Biochemist: How does an antibody grip a mostly helical surface where greasy side chains lie among aspartates and arginines? The target is the transcription modulator YdgT from Salmonella paratyphi A: MTVQDYLLKFRKISSLESLEKLFDHLNYTLTDDMDIVNMYRAADHRRAELVSGGRLFDVGQVPQSVWRYVQ

The starting antibody Fv is: VH: QVQLVQSGAEVKKPGASVKVSCKAFGYHPDINYYHWVRQAPGQGLEWVGWIMPLLNEFNYAQKFQGRVTMTRDTSISTAYMELSRLRSDDTAVYYCARQRISHRALDIWGQGTMVTVSS VL: DIQMTQSPSSVSASVGDRVTIACRASESDIDSLNWYQQRPGKAPQLLIYAADYLRSGVPSRFSGSGSGTDFTLTINSLQPEDFATYYCQQSHNGSWTFGGGTKLEIK

Backbone model:
């Protein structure tokens, strides 16, 4: 699955708490290295959206300024 | 909880090789990038390269191409830097430092490993 | 390779002073610009990332600014613990470069 595919899954979620539960589940169940990388990138992207008041960004378009809010 | 612990100081002769280790502690360490940055005595910081353990991807500064090799052992969450054909101007503290996969900064640094090259 | 020119190479200042350190990139298409603090005998520590965002726990007397090729680190009301060496660093296409450093010494 691509970064975009995982991002669409995470965009069904509106809280950081629920996002971290889905992230933990995927992290335990995924076995393909590229799927894991793409999932991690999508999760960080969605964390950035949620801490920006829910503003949506296209893949690769999260401003560097927003990453200060992603731990 | 996130920390990087490096191997101990090394003394080497010119022409030898050195291999420095960096053990990562924390949540899912293999997904991150691990950089090597060196600092000769009294000098500034010099970027050597990075490795991404999960995909075994790496990139080296042009100055070190052909002399540096970065490897990892994901079973013990450890990254390695090996520098070959050592010369006296390779004497430096060698740091490993973490870049989170989505970030573009070195947010966690190891304690450094002193490598001394002397005849 | 993008080169980072830091100035001054050293600065002598007193507690309470305002200090400004400059960093210039040779090209404007850098992906990020970061600042690190290194106290004597210690590893560097991330201070500011993305030009002007303080890392959590960094005192508000530190600020960063700049864009394109020209970047600045400012320390307002200098404290004794701020006497250290400061490095800027850029990334571009997976390659990283540090500035030469600015040593901040007590006057």
């Amino acid at each position: 699955m691509t970064v975009q595919d995982y991002l669409l899954k995470f965009r069904k979620i509106s809280s950081l708490e629920s996002l971290e539960k889905l992230f933990d589940h995927l992290n335990y169940t995924l076995t393909d290295d590229m799927d894991i990388v793409n999932m991690y990138r999508a999760a960080d992207h969605r964390r950035a959206e949620l801490v920006s008041g829910g503003r949506l960004f296209d893949v690769g378009q999260v401003p560097q300024s927003v990453w200060r809010y992603v731990q | 909880q996130v920390q990087l612990v490096q191997s101990g100081a090394e003394v080497k002769k010119p022409g030898a090789s050195v291999k420095v280790s960096c053990k990562a502690f924390g949540y899912h360490p293999d997904i991150n990038y691990y950089h090597w940055v060196r600092q000769a005595p009294g000098q500034g910081l010099e970027w050597v390269g990075w490795i991404m353990p999960l995909l075994n991807e790496f990139n080296y500064a042009q100055k070190f191409q052909g002399r540096v090799t970065m490897t990892r052992d994901t079973s013990i969450s450890t990254a390695y830097m090996e520098l070959s054909r050592l010369r006296s101007d390779d004497t430096a503290v060698y740091y490993c430092a973490r870049q989170r996969i989505s970030h573009r900064a070195l947010d966690i640094w190891g304690q450094g490993t002193m490598v001394t090259v002397s005849s | 390779d993008i080169q980072m020119t830091q100035s001054p190479s050293s600065v002598s200042a007193s507690v309470g002073d305002r200090v400004t350190i400059a960093c210039r990139a040779s090209e404007s298409d850098i992906d990020s610009l970061n600042w690190y603090q290194q106290r004597p005998g210690k590893a560097p520590q991330l201070l500011i990332y993305a030009a002007d965002y303080l890392r959590s726990g960094v005192p508000s007397r530190f600020s960063g600014s700049g864009s394109g090729t020209d970047f600045t680190l400012t320390i307002n009301s200098l404290q004794p613990e701020d006497f250290a060496t400061y490095y800027c660093q850029q990334s571009h296409n997976g390659s990283w470069t540090f500035g030469g450093g600015t040593k901040l010494e007590i006057k």

Structural biologist: All structures and binding effects here come from computation rather than measurement. HC and LC mark the binder's heavy and light chains, each numbered sequentially.

Biochemist: Round one puts methionine in place of HC Ile31, which touches target Val37 and Tyr40, plus glutamate for LC Tyr49 and aspartate for LC Tyr53, both against target Arg68. How does affinity change?

Structural biologist: It probably falls, and no reliable pose emerges. Acids may be poor substitutes for rings lying against that arginine, but the mutations aren't separated.

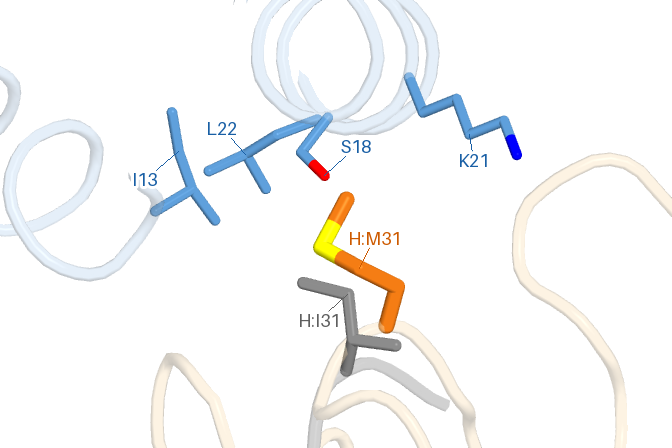
Methionine (orange) replaces HC Ile31 (gray), with the old binder overlaid on the new pose and target Ile13, Ser18, Lys21 and Leu22 in blue. Only one of the repeated predictions is pictured each time, with dashes for its possible hydrogen bonds; the text counts only contacts that most of the models share.

Biochemist: Round two puts arginine in place of HC Tyr27, which contacts target Phe23 and Asp24; phenylalanine for HC Ser102, which hydrogen-bonds to target Asp44; and asparagine for HC Arg104, which grazes target Gln64. Is affinity lost?

Structural biologist: Yes, a loss is predicted, with the pose uncertain. Removing serine's hydroxyl may contribute.

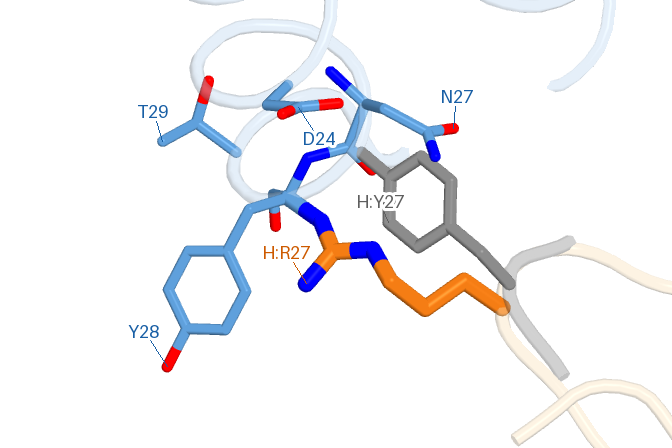
Arginine replaces HC Tyr27, old binder overlaid on the new pose, with target Asp24, Asn27 and Tyr28.

Biochemist: HC His103 hydrogen-bonds to target Val70's backbone. Is phenylalanine there bad news?

Structural biologist: Yes, predicted binding suffers. The pose is unresolved, but phenylalanine cannot make that bond, which may matter in this sequence.

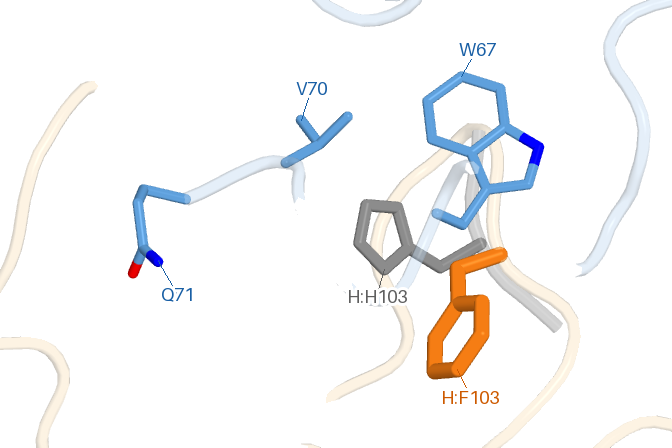
Phenylalanine replaces HC His103, with target Trp67, Val70 and Gln71.

Biochemist: Round four puts valine in place of HC Ile31, against target Val37 and Tyr40. Binding stays about equal: true or false?

Structural biologist: False; modelled binding is worse, with no dependable pose. Valine is one carbon smaller and may fit this version of the interface less snugly.

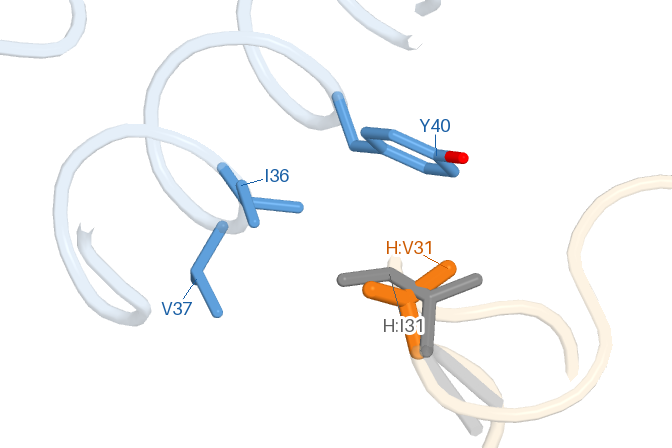
Valine replaces HC Ile31, with target Ile36, Val37 and Tyr40.

Biochemist: Round five combines that valine with valine for HC Pro29, which lacks steady contact, threonine for HC Ser102, against target Asp44 and Trp67, and serine for the peripheral HC Arg104. What happens to affinity?

Structural biologist: It probably drops. There is no trustworthy pose to explain it, though HC Val31 alone already fares worse.

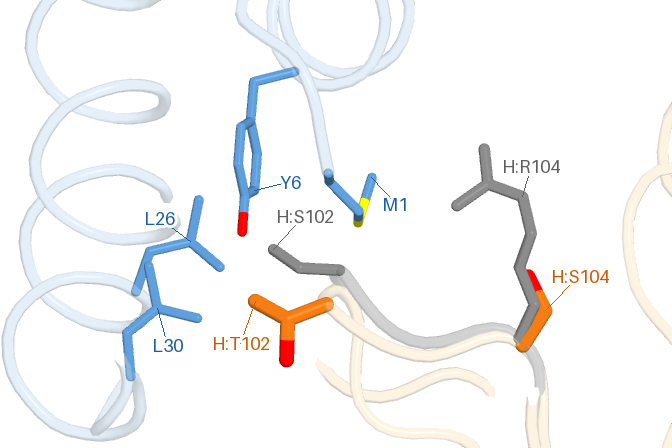
Threonine and serine replace HC Ser102 and Arg104, old binder overlaid on the new pose, with target Met1, Tyr6, Leu26 and Leu30.

Biochemist: Round six puts arginine in place of HC His28, which hydrogen-bonds to target Asn27 and Tyr40; aspartate for the noncontacting LC Ser32; and threonine for LC Tyr53, against target Ser65 and Arg68. Does this lose affinity?

Structural biologist: No, it gains predicted affinity and becomes the working design. HC Arg28 keeps the bond to target Asn27 and lies against Ile36 and Tyr40. LC Thr53 retains tyrosine's partners, and LC Asp32 brushes target Gln64. Arginine's long stem and polar tip plausibly suit this mixed patch, though no mutation earns the credit alone.

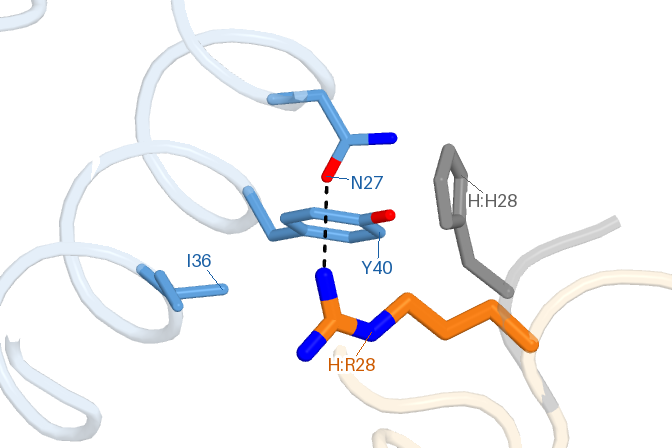
Arginine replaces HC His28, with target Asn27, Ile36 and Tyr40.

Biochemist: Round seven tries valine for HC Ile31, on target Val37 and Tyr40; threonine for HC Ser102, on target Asp44; and tyrosine for LC Asp32, near target Gln64. Bad news?

Structural biologist: Yes, computed binding weakens and the pose is unclear. Threonine keeps a hydroxyl, but its extra methyl might crowd the site.

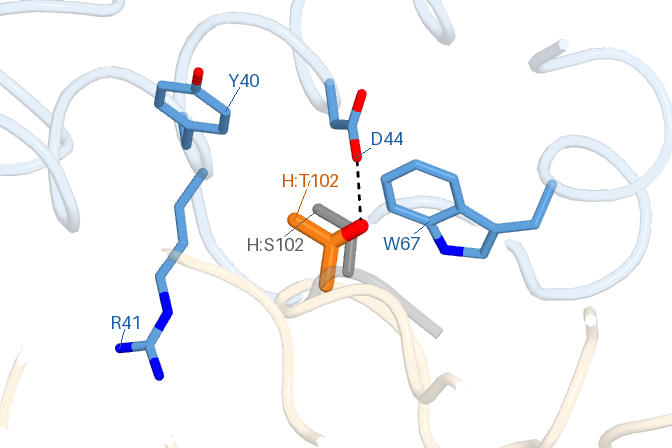
Threonine replaces HC Ser102, with target Tyr40, Arg41, Asp44 and Trp67.

Biochemist: Round eight only puts tyrosine in place of HC Ser102, which bonds to target Asp44 and touches Trp67. True or false: binding is about equal?

Structural biologist: False; it is predicted to be far worse, without a credible pose. A bulky ring probably cannot fit where serine places its hydroxyl.

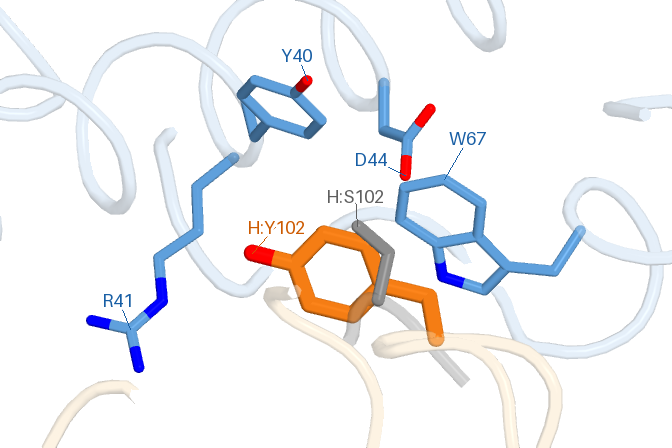
Tyrosine replaces HC Ser102, with target Tyr40, Arg41, Asp44 and Trp67.

Biochemist: Round nine brings aspartate for HC Asn32 and tryptophan for HC Ala105, neither previously in steady contact; leucine for HC Met52, which grazes target Val37; and phenylalanine for HC His103, now against target Trp67. How does affinity respond?

Structural biologist: It probably rises slightly, and all four mutations enter the working design. HC Phe103 and Trp105 both meet target Trp67, while HC Asp32 and Leu52 make no steady contact. Aromatic packing may explain why phenylalanine is now tolerated. One possible cost is that HC Arg100 approaches the likewise positive target Arg47.

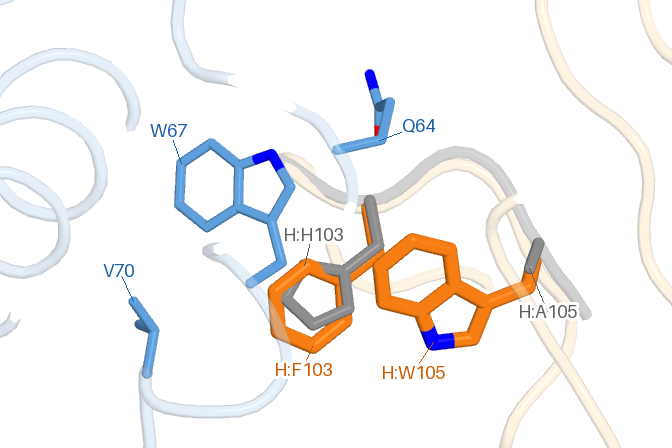
Phenylalanine and tryptophan replace HC His103 and Ala105, with target Gln64, Trp67 and Val70.

Biochemist: Round ten tries valine for HC Ile31, now touching target Ile36, Val37 and Tyr40; proline for HC Trp105, on target Trp67; and tyrosine for LC Thr53, on target Arg68. Is affinity lost?

Structural biologist: Yes, according to the prediction. LC Tyr53 adds target Ser65, but HC Val31 reaches only target Tyr40, and HC Pro105 has no steady partner. Losing the aromatic contact is a plausible cause.

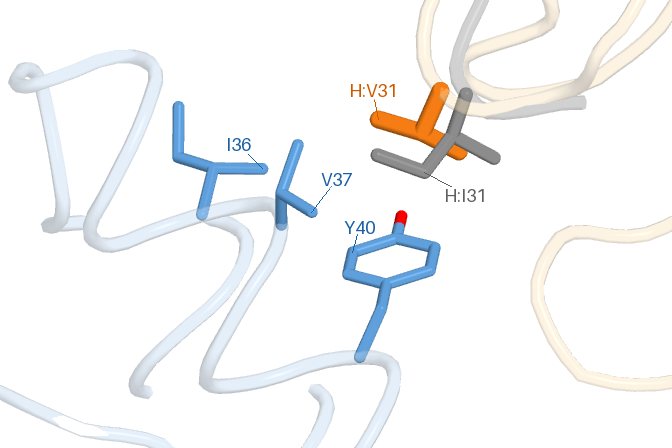
Valine replaces HC Ile31, with target Ile36, Val37 and Tyr40.

Biochemist: Round eleven has leucine for HC Tyr33 and asparagine for HC Ile101, both partners of target Arg41; tyrosine for HC Leu55, on target Asp33, Met34 and Val37; and leucine for HC Phe103, on target Trp67. Is that bad news?

Structural biologist: Yes, predicted binding suffers greatly. With several contacts altered and no reliable pose, the blame can't be assigned.

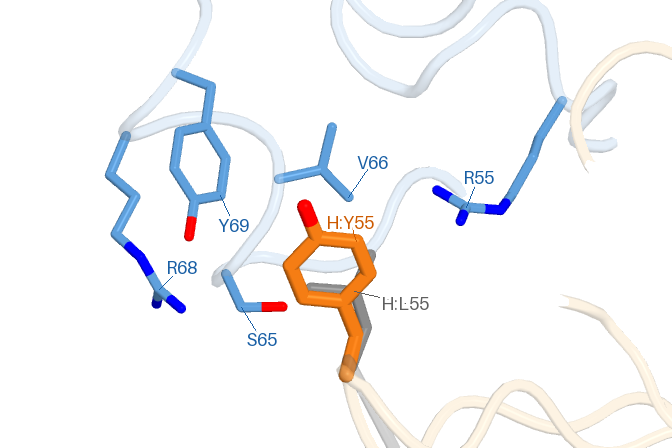
Tyrosine replaces HC Leu55, old binder overlaid on the new pose, with target Arg55, Ser65, Arg68 and Tyr69.

Biochemist: Round twelve has valine for HC Ile31, on the target's Val37 patch; threonine for HC Tyr33, which hydrogen-bonds to target Arg41; and glycine for HC Asn56 and aspartate for LC Ile30, both noncontacting. About equal binding: true or false?

Structural biologist: True, as modelled, so the working design stays. The Arg41 bond goes, but HC Ile101 gains target Val37 and HC Arg28 bonds to target Asn27's backbone, perhaps compensating.

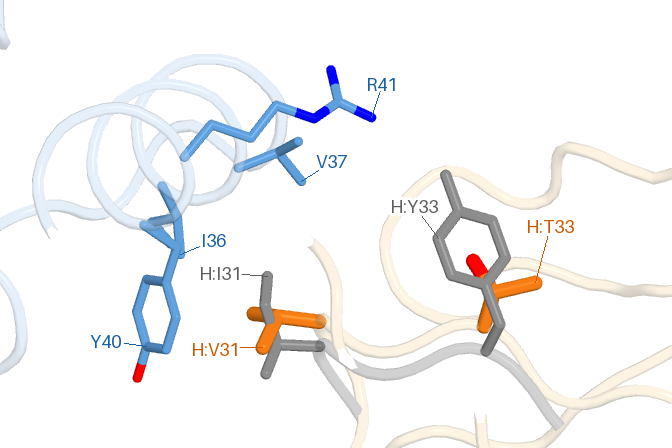
Valine and threonine replace HC Ile31 and Tyr33, with target Val37, Tyr40 and Arg41.

Biochemist: Round thirteen changes three neighbors of target Ile36: asparagine for HC Arg28, valine for HC Ile31 and alanine for HC Leu54. Tyrosine also replaces the noncontacting LC His92. How does affinity change?

Structural biologist: It probably falls sharply. The pose is uncertain, but shortening all three could strip packing from that patch.

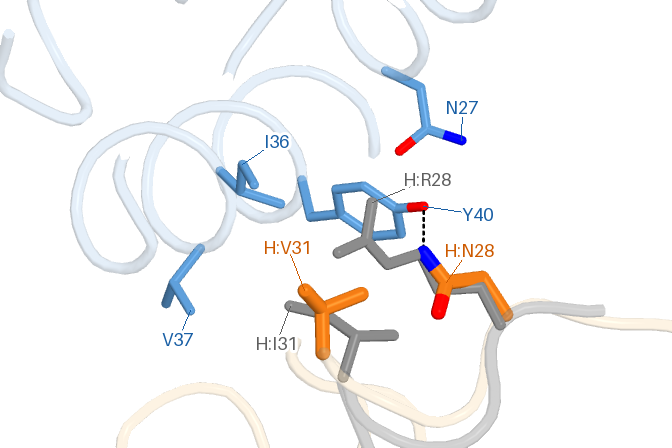
Valine and asparagine replace HC Ile31 and Arg28, with target Asn27, Ile36, Val37 and Tyr40.

Biochemist: Round fourteen puts tryptophan in place of HC Arg28, bonded to target Asn27; arginine for HC Ser102, bonded to target Asp44; and threonine for HC Arg104, skimming target Gln64. Does it lose affinity?

Structural biologist: Yes, a large loss is expected, with no convincing pose. Arginine could complement the aspartate's charge, yet may be too large there.

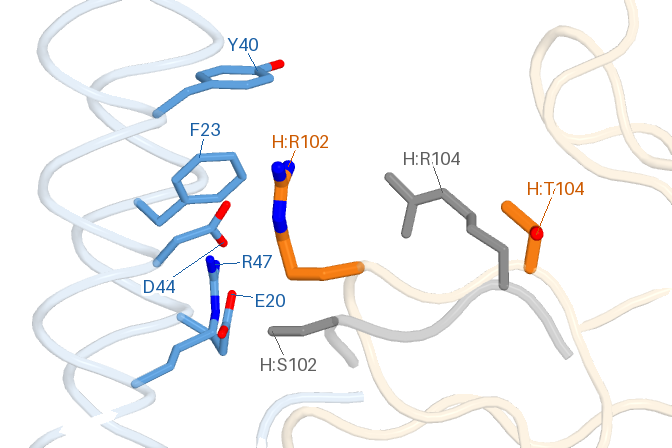
Arginine and threonine replace HC Ser102 and Arg104, old binder overlaid on the new pose, with target Phe23, Tyr40, Asp44 and Arg47.

Biochemist: Round fifteen has aspartate for HC Tyr33 and tyrosines for HC Trp105 and LC Thr53, which contact target Arg41, Trp67 and Arg68 respectively. Bad news for binding?

Structural biologist: Yes, modelled binding declines. LC Tyr53 touches target Ser65 and Arg68, but neither new HC residue holds a contact. Tyrosine's smaller ring may not reach target Trp67.

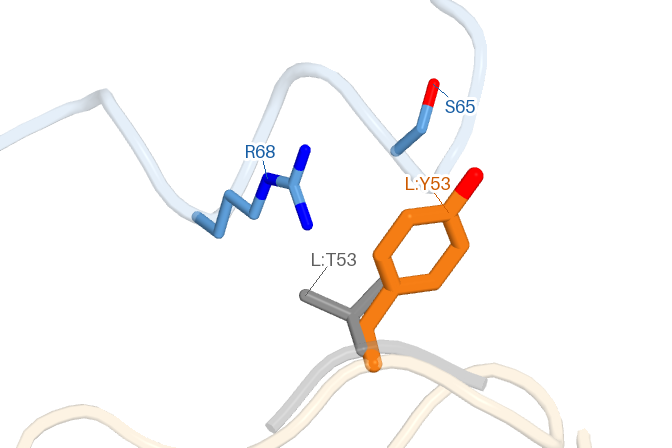
Tyrosine replaces LC Thr53, with target Ser65 and Arg68.

Biochemist: Round sixteen puts valine alone in place of HC Ile31, against target Ile36, Val37 and Tyr40. True or false: binding stays about equal?

Structural biologist: False; predicted binding improves, and valine is kept. It retains target Val37 and Tyr40, while HC Arg28 gains target Tyr40, HC Ile101 gains target Val37, and LC Tyr49 bonds to target Gln64's backbone. The same mutation hurts in round four, so perhaps the smaller residue lets its neighbors settle closer only in the remodelled interface.

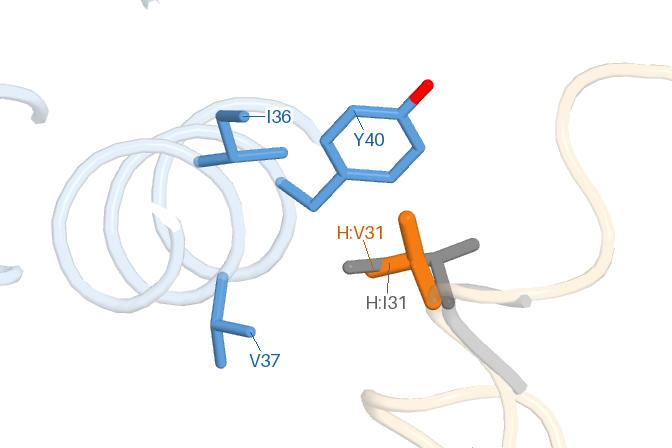
Valine replaces HC Ile31, with target Ile36, Val37 and Tyr40.

Biochemist: Which design is best overall?

Structural biologist: The one carrying rounds six, nine and sixteen. It is predicted to bind far better than the start, with moderate confidence in its interface: VH: QVQLVQSGAEVKKPGASVKVSCKAFGYRPDVDYYHWVRQAPGQGLEWVGWILPLLNEFNYAQKFQGRVTMTRDTSISTAYMELSRLRSDDTAVYYCARQRISFRWLDIWGQGTMVTVSS VL: DIQMTQSPSSVSASVGDRVTIACRASESDIDDLNWYQQRPGKAPQLLIYAADTLRSGVPSRFSGSGSGTDFTLTINSLQPEDFATYYCQQSHNGSWTFGGGTKLEIK

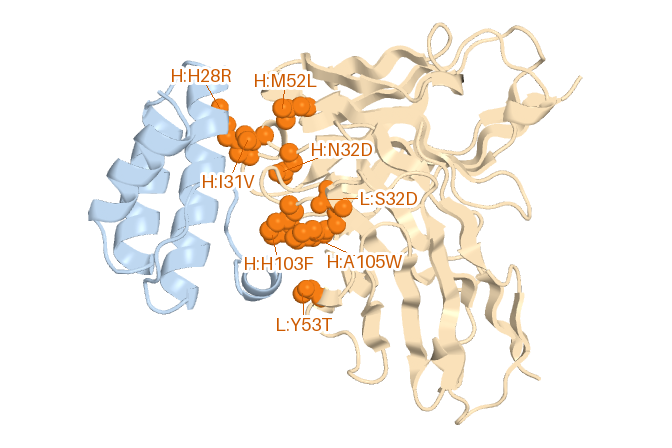
The final complex, with the target pale blue, the binder pale orange and mutated side chains as orange spheres.

Biochemist: So what does this target want?

Structural biologist: The predictions favor aliphatic side chains at HC 31, 54, 55 and 101 over target Ile36 and Val37, with the best size at HC 31 depending on context. HC Arg28 combines packing there with hydrogen bonds to target Asn27. Target Asp44 takes a hydrogen bond from little HC Ser102 and a salt bridge from HC Arg100. Aromatic HC Phe103, HC Trp105 and LC Tyr49 gather around target Trp67, the tyrosine also bonding to nearby backbone. HC Tyr33's bond to target Arg41 appears more negotiable.

They disfavor bulk at HC 102 most clearly. Combined mutations also suggest avoiding smaller residues at HC 105, paired acids at LC 49 and 53, and trimming several side chains around target Ile36 at once.